Q: What is the target, and where does the binder sit?

A: It is a helix-turn-helix DNA-binding protein from metagenomes, possibly just one domain. A nanobody covers a helical face and the neighbouring loops. All structures and outcomes here are computed, not measured.

Q: These are the sequences, each numbered sequentially rather than by an antibody scheme.

Target: MTDEVKITRQRGGNHHPLSVRLFILEHLESVGEDYIASMHRAFKDALDRVALEKGRRRRYHKPRYHSFEVKVNMLAREGLVEFTGREEESDRHQFDNWPVKPLRRYYRLK

Starting nanobody: QVQLVETGGGLVQPGGSLRLSCTASGFTFSNKLGTWYRQAPGKQRELVAVIYKPEARANYTDSVRGRFTISRDNTKNMVYLQMNSLKPEDTAVYYCNVGLLKSWGQGTQVTVSS

Backbone model:
């Protein structure tokens, strides 16, 4: 029996099935430390791999940077991750008109 | 298809202990993290503890650190949560999960009340 109401909504939906917070934790456990933009890129790549594994024709909708950043901050407030104290200048080729490069702030599991 | 079953909940007094168990069926052996969440009435489900696969490292939210211990037995497909020094604010339905997918069992009720 096909659930036609469910099929209609799921056929149009690009909602991803992964926990962003658990991805961050698993990622940091694997790599040791990382900065938010790098983790965000890795998550988006993970979503594409999941879509391929499930045989989906369309990619999942990717969370925006700010939405992802909120999850990192929530984990920090909960005591699960922490800022390492490491900062470095970002790669600035896409921001050449900015006089000071944004800093990459590294996080690790607490 | 993964099925998650939580057991071990109950009614205890403040300062008491409980041990929760999570059984996963349909789970093939893979390197997946184990987690416990809880949800109090009217609140969002919140992460409580994580156990990582490669070295069985565990991590906890600050609210439970030092009181709760997460553990796993991969040969039995089980994840556990030992809860000591329980407080009324620990009252919630507790849920386990394996891996990164948003899939939930029915949970097990923990009530801490005098």
């Amino acid at each position: 029996m096909t659930d036609e109401v469910k099929i209609t909504r799921q056929r149009g939906g690009n909602h991803h099935p992964l926990s962003v917070r658990l991805f961050i934790l698993e990622h940091l456990e694997s790599v040791g430390e990382d900065y938010i933009a790098s983790m965000h890129r890795a998550f988006k790549d993970a979503l594409d791999r999941v879509a391929l594994e499930k045989g989906r024709r369309r990619r999942y909708h990717k969370p925006r940077y700010h939405s992802f950043e909120v999850k990192v901050n929530m984990l920090a407030r909960e005591g699960l991750v922490e800022f390492t104290g490491r900062e470095e200048e970002s790669d600035r080729h896409q921001f050449d008109n900015w006089p000071v490069k944004p800093l990459r702030r590294y996080y690790r599991l607490k | 298809q993964v099925q998650l079953v939580e057991t071990g909940g109950g009614l205890v007094q403040p300062g008491g202990s409980l041990r929760l168990s999570c059984t996963a069926s349909g789970f093939t052996f893979s390197n997946k993290l184990g987690t416990w969440y809880r949800q109090a009435p009217g609140k969002q489900r919140e992460l409580v503890a994580v156990i990582y696969k490669p070295e069985a490292r565990a991590n906890y939210t600050d609210s439970v650190r030092g009181r709760f211990t997460i553990s796993r037995d991969n040969t039995k497909n089980m994840v556990y949560l030992q809860m000591n020094s329980l407080k009324p604010e620990d009252t919630a339905v507790y849920y386990c999960n394996v891996g990164l997918l948003k899939s939930w069992g029915q949970g097990t009720q923990v009530t801490v009340s005098s």

The first mutant changes the nanobody's tyrosine 52 to glycine and leucine 100 to glutamate. What happens?

A: Tyr52, in CDR2, lies against the target's Leu25, Glu29 and Leu109. Leu100, in CDR3, touches target Leu22 and Phe23, with a backbone hydrogen bond to Ser19. Predicted affinity decreases sharply, and no reliable pose emerges. Losing a ring and putting charge beside hydrophobic residues could both hurt.

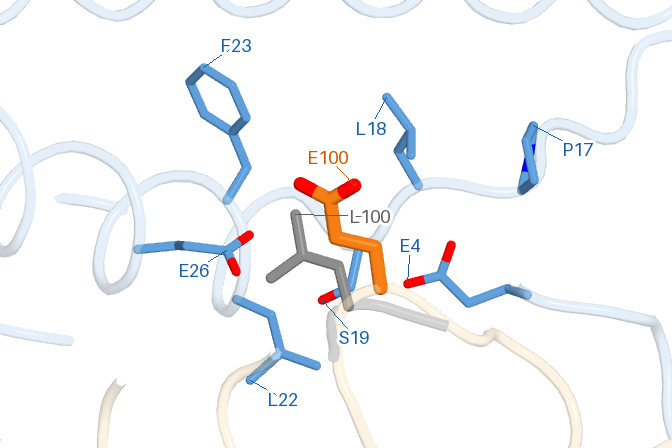
Leucine 100 to glutamate near Leu22 and Phe23, with the old side chain gray, the new orange and target residues blue. In every panel, a dashed line is a polar contact in that particular model; some don't hold up in repeat predictions, and the text doesn't count them.

Q: What about leucine 33 to tyrosine with asparagine 59 to tyrosine?

A: Leu33, in CDR1, touches target Glu26. Asn59, in CDR2, rests on target Leu80 and hydrogen-bonds to its backbone. The mutant comes out far behind in the prediction, without a dependable pose. Either ring may be too bulky.

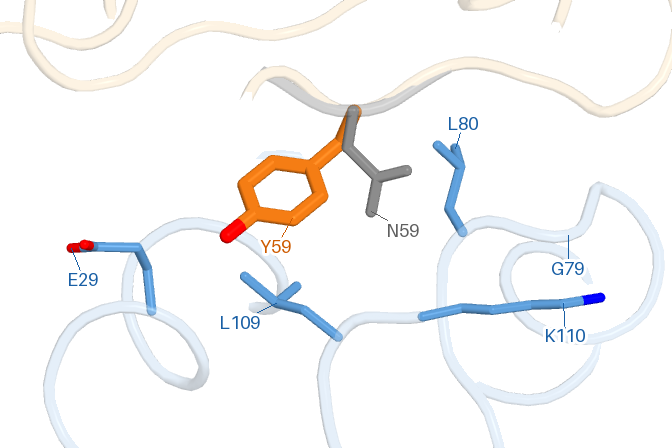
Asparagine 59 to tyrosine, overlaid on the earlier pose near target Leu80 and Lys110.

Q: And tyrosine 52 to isoleucine with leucine 100 to threonine?

A: These residues cover the target's Leu25 and Leu22, respectively. The modelled interaction gets much weaker, and placement is uncertain. Both replacements probably offer less hydrophobic surface.

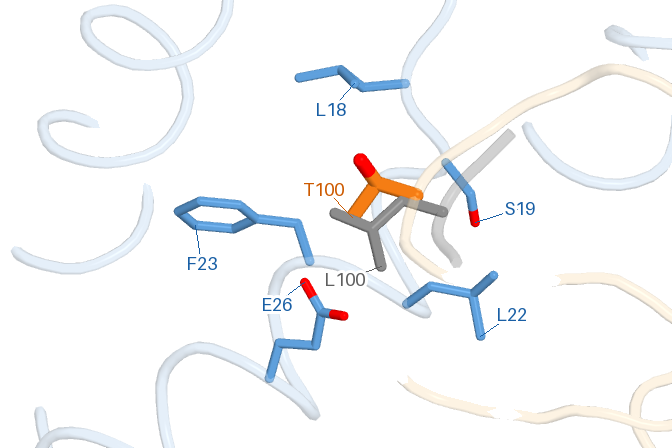
Leucine 100 to threonine near target Leu22 and Phe23.

Q: Leucine 100 to valine alone?

A: Leu100 spans target Leu22 and Phe23. Predicted affinity increases, making this the baseline. Val100 keeps Leu22 and the Ser19 bond but trades Phe23 for Glu26. The nanobody's Arg57 and Asn59 now hydrogen-bond to target Lys110's backbone, while Asn59 loses its Leu80 bond and framework Leu47 leaves Leu22. A shorter hydrophobic side chain may let the nanobody settle differently.

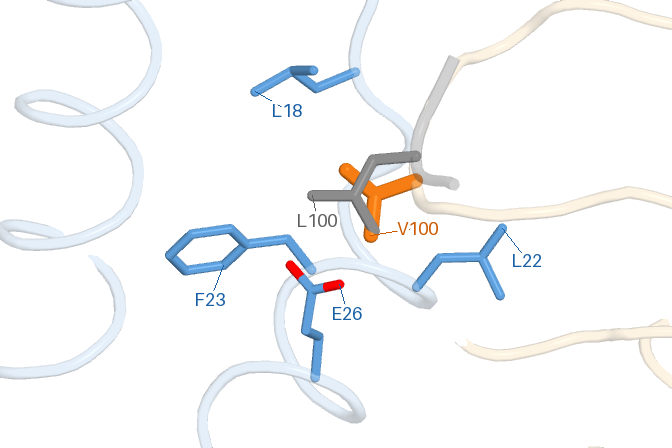
Leucine 100 to valine near target Leu22, Phe23 and Glu26.

Q: How does asparagine 59 to phenylalanine fare?

A: Asn59 touches target Leu80 and bonds to Lys110's backbone. The substitution is predicted to diminish binding greatly, leaving no trustworthy pose. Phenylalanine cannot make that hydrogen bond and may crowd the loop.

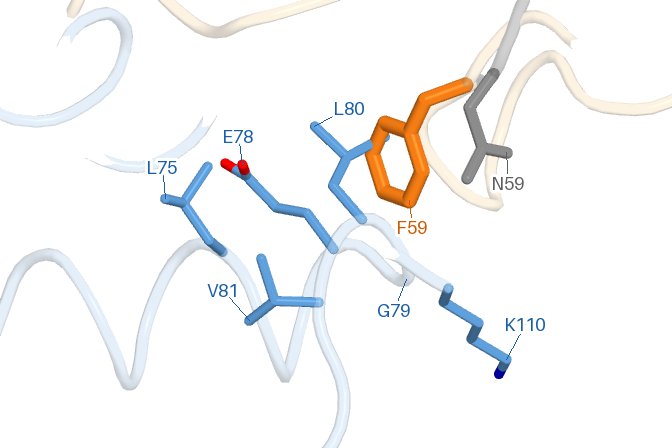
Asparagine 59 to phenylalanine, overlaid on the earlier pose near target Leu80 and Lys110.

Q: Glycine 99 to isoleucine?

A: Gly99, in CDR3, only grazes target Leu22. The mutant falls far behind the baseline in the prediction, with no settled pose. A branched side chain may disturb the loop's shape.

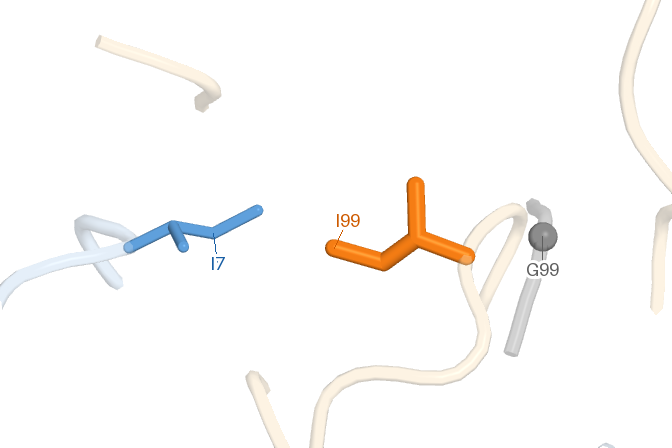
Glycine 99 to isoleucine near target Ile7.

Q: What of arginine 57 to lysine with lysine 102 to methionine?

A: Arg57, in CDR2, bonds to target Lys110's backbone. Lys102, in CDR3, lies along target Pro17, Leu18 and Ser19, hydrogen-bonding to the His16 and Pro17 backbones. Predicted affinity decreases steeply, and the pose is unreliable. Either substitution could cost a side-chain hydrogen bond.

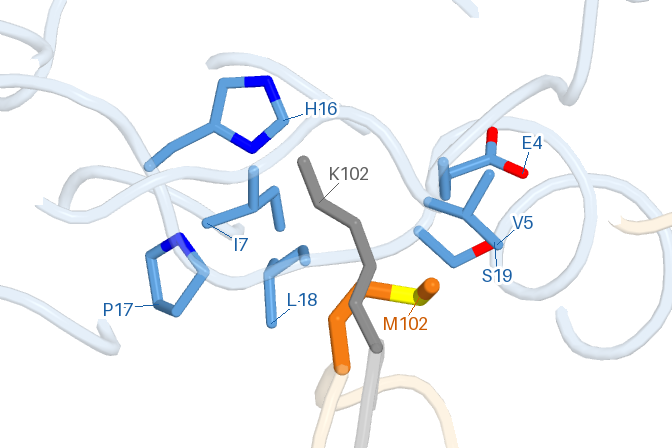
Lysine 102 to methionine near target His16, Pro17 and Ser19.

Q: Tyrosine 52 to isoleucine with asparagine 97 to phenylalanine?

A: Tyr52 covers target Leu25, Glu29 and Leu109, while Asn97, in CDR3, touches Leu22. The modelled interaction gets far weaker, with no convincing pose. Isoleucine may not replace a flat ring, though Phe97 could also be responsible.

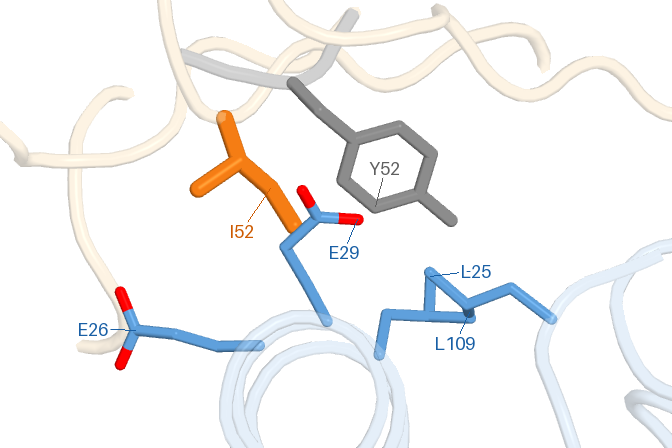
Tyrosine 52 to isoleucine near target Leu25, Glu29 and Leu109.

Q: Proline 54 to serine with glycine 99 to lysine?

A: Pro54, in CDR2, has no steady target contact, and Gly99 skims target Leu22. This pair comes out behind in the prediction. Ser54 brushes target Glu29, Lys99 still only skims Leu22, and Leu33 reaches Leu22. The Arg57 bond and Val100's contact with Glu26 disappear, which may explain the decline.

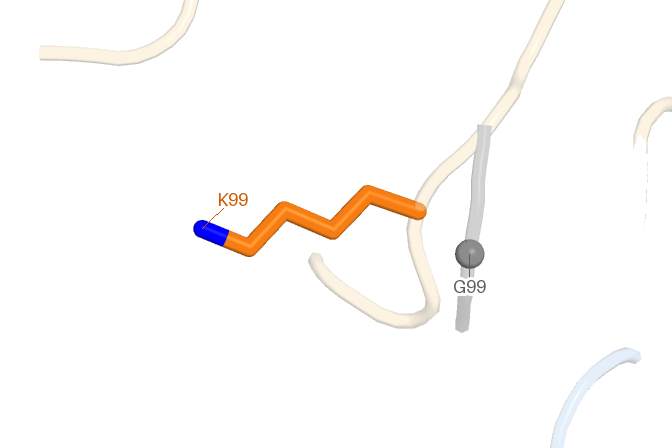
Glycine 99 to lysine, with no target residue close enough to draw.

Q: Leucine 33 to phenylalanine with valine 100 to alanine?

A: Both touch target Glu26, and Val100 also meets Leu22 and Ser19. The pair is predicted to diminish binding severely, and no credible pose forms. Phenylalanine may crowd the helix, or alanine may leave a gap.

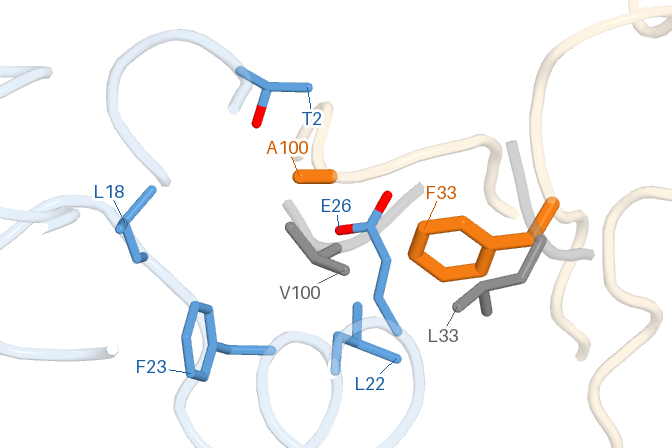
Leucine 33 to phenylalanine and valine 100 to alanine near target Leu22 and Glu26.

Q: And arginine 57 to histidine with asparagine 97 to arginine?

A: Arg57 bonds to target Lys110, and Asn97 rests on Leu22. Predicted affinity decreases. Arg97 keeps the Leu22 contact, but His57 holds nothing steadily, probably being too short.

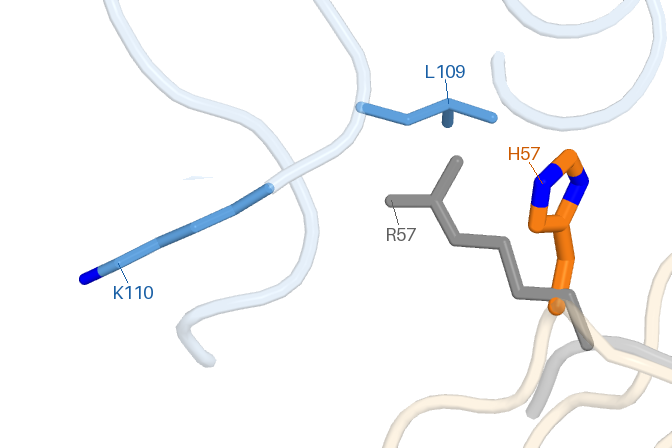
Arginine 57 to histidine near target Leu109 and Lys110.

Q: Glycine 99 to valine?

A: Gly99 has just its faint contact with target Leu22. The modelled interaction gets much weaker, and the pose is doubtful. As with isoleucine, branching next to the backbone may not suit this loop.

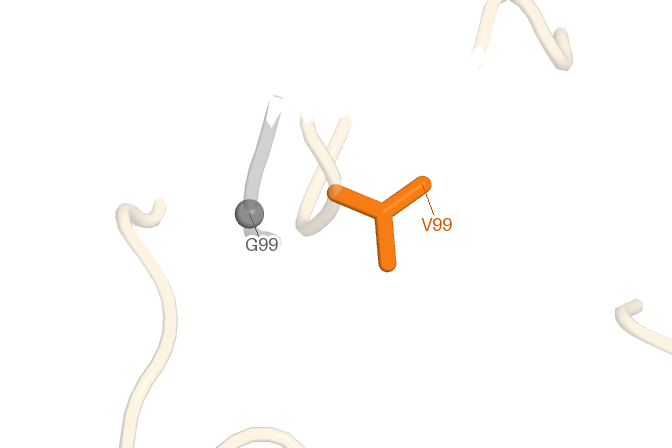
Glycine 99 to valine, with no target residue within drawing range.

Q: Valine 100 to proline with lysine 102 to isoleucine?

A: Val100 meets target Ser19, Leu22 and Glu26, and Lys102 runs from target His16 to Ser19. The mutant comes out behind in the prediction. Pro100 adds Leu18 and Phe23, and the nanobody's Leu33 and Leu101 gain contacts. However, Ile102 loses the His16 bond and some packing, and Arg57's bond goes. Those losses may outweigh the gains.

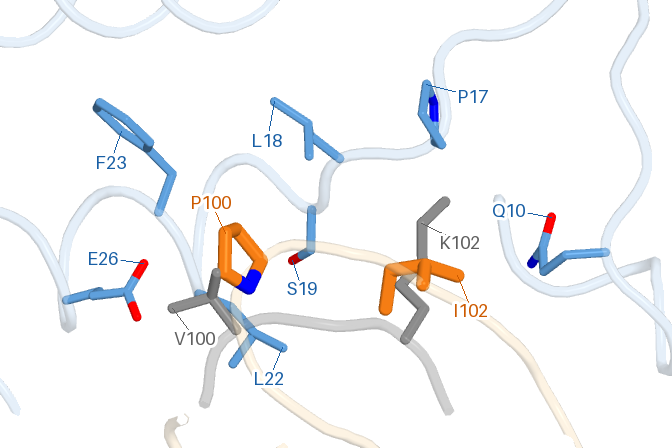
Valine 100 to proline and lysine 102 to isoleucine near target Pro17, Ser19 and Leu22.

Q: Tyrosine 52 to leucine with asparagine 59 to glutamate?

A: Tyr52 lies on target Leu25, Glu29 and Leu109, and Asn59 bonds to Lys110's backbone. Predicted affinity decreases greatly, with no reliable placement. Leucine lacks the ring, and glutamate cannot donate a side-chain hydrogen bond. Either could matter.

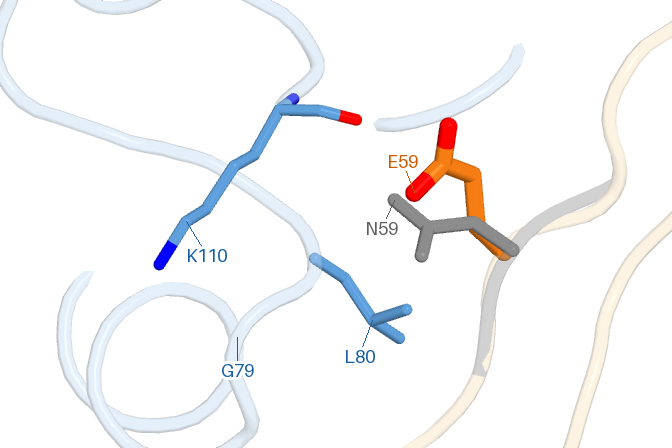
Asparagine 59 to glutamate, overlaid on the earlier pose near target Leu80 and Lys110.

Q: Leucine 33 to methionine with tyrosine 52 to phenylalanine?

A: Leu33 touches target Glu26, beside Tyr52's patch around Leu25. The pair is predicted to boost binding and becomes the baseline. Met33 reaches both Leu22 and Glu26, while Phe52 keeps the tyrosine's contacts. Nanobody Leu47 gains target Arg21, though Arg57's bond is lost. Flexible methionine may fit the helix better, and the hydroxyl seems dispensable, but their effects cannot be separated.

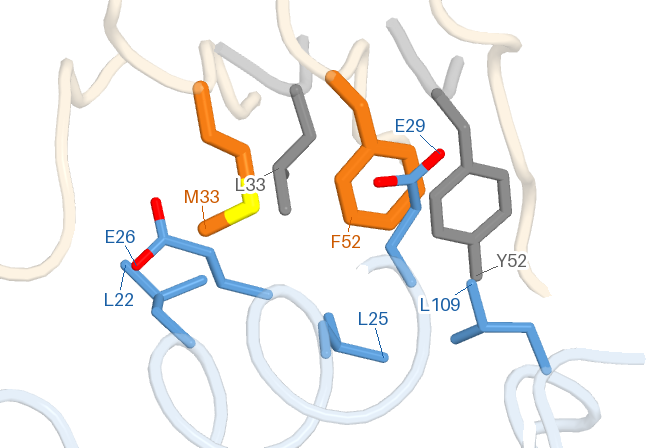
Leucine 33 to methionine and tyrosine 52 to phenylalanine near target Leu22, Leu25 and Glu26.

Q: Threonine 35 to arginine with valine 100 to leucine?

A: Thr35, in CDR1, sits on target Leu22, and Val100 currently packs against Leu22, Phe23 and Glu26. The mutant lands far behind in the prediction, without a dependable pose. Leu100 allowed a pose at the start, so a long, charged Arg35 against Leu22 is the likelier cause.

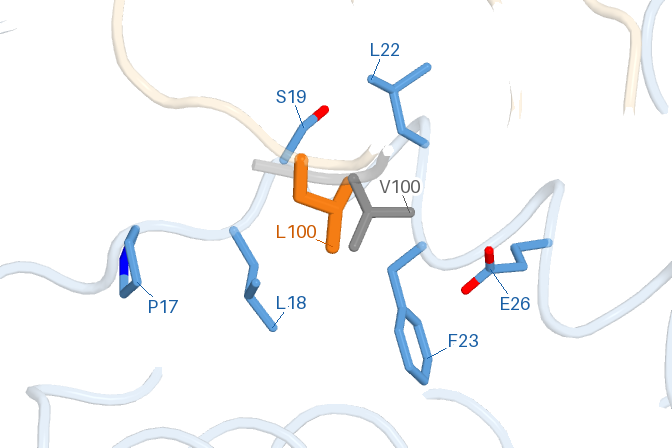
Valine 100 to leucine, overlaid on the earlier pose near target Leu22 and Phe23.

Q: Proline 54 to lysine with glycine 99 to proline?

A: Pro54 makes no lasting contact, and Gly99 grazes target Leu22. The modelled interaction gets stronger, so both substitutions are kept. The pose shifts: Pro99 packs on Leu22, Lys54 brushes Glu29, Phe52 gains Glu26, and nanobody Lys53 forms a salt bridge with Glu26. Val100 lets go of Ser19 and Leu22, and Leu47 of Arg21. Proline may fix a loop shape that other replacements at 99 could not, or removing Pro54 may help reposition Lys53.

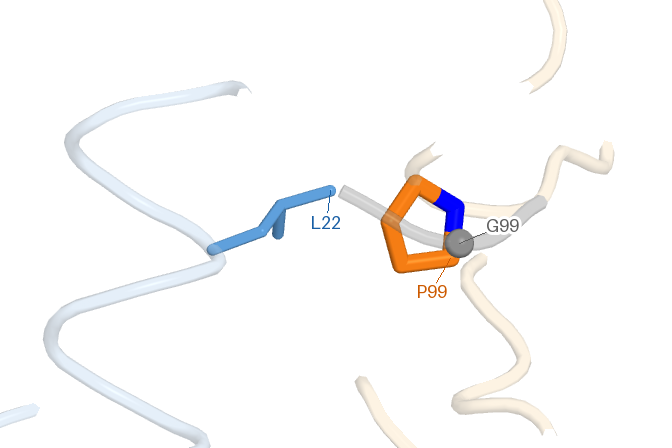
Glycine 99 to proline near target Leu22.

Q: Which design is best overall?

A: That last mutant, which carries Met33, Phe52, Lys54, Pro99 and Val100. It comes out far ahead of the start in the prediction, with a confidently modelled interface.

Final nanobody: QVQLVETGGGLVQPGGSLRLSCTASGFTFSNKMGTWYRQAPGKQRELVAVIFKKEARANYTDSVRGRFTISRDNTKNMVYLQMNSLKPEDTAVYYCNVPVLKSWGQGTQVTVSS

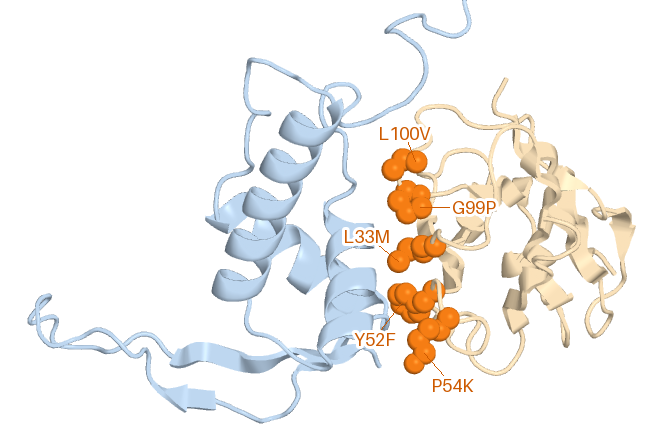
The final complex, with the target pale blue, the nanobody pale orange and changed side chains as orange spheres.

Q: What does this target want from a binder?

A: The predictions favor compact or flexible uncharged side chains around target Leu22, supplied by Met33, Thr35, Leu47 and Pro99. They favor an aromatic ring at 52 over target Leu25 and Leu109, with Lys53 pairing with Glu26. Asn59 hydrogen-bonds to target Leu80's backbone, while framework Thr61, Asp62 and Arg65 hold the Glu78 to Leu80 stretch, and Asp62 pairs with Lys110. Valine is preferred to leucine at 100, although it has no steady contact in the final pose.

The clearest things to avoid are isoleucine or valine at 99 and phenylalanine at 59. Rings at 33, arginine at 35, non-aromatic residues at 52 and replacements for Arg57 or Lys102 also look unfavorable, but that evidence comes only from paired substitutions.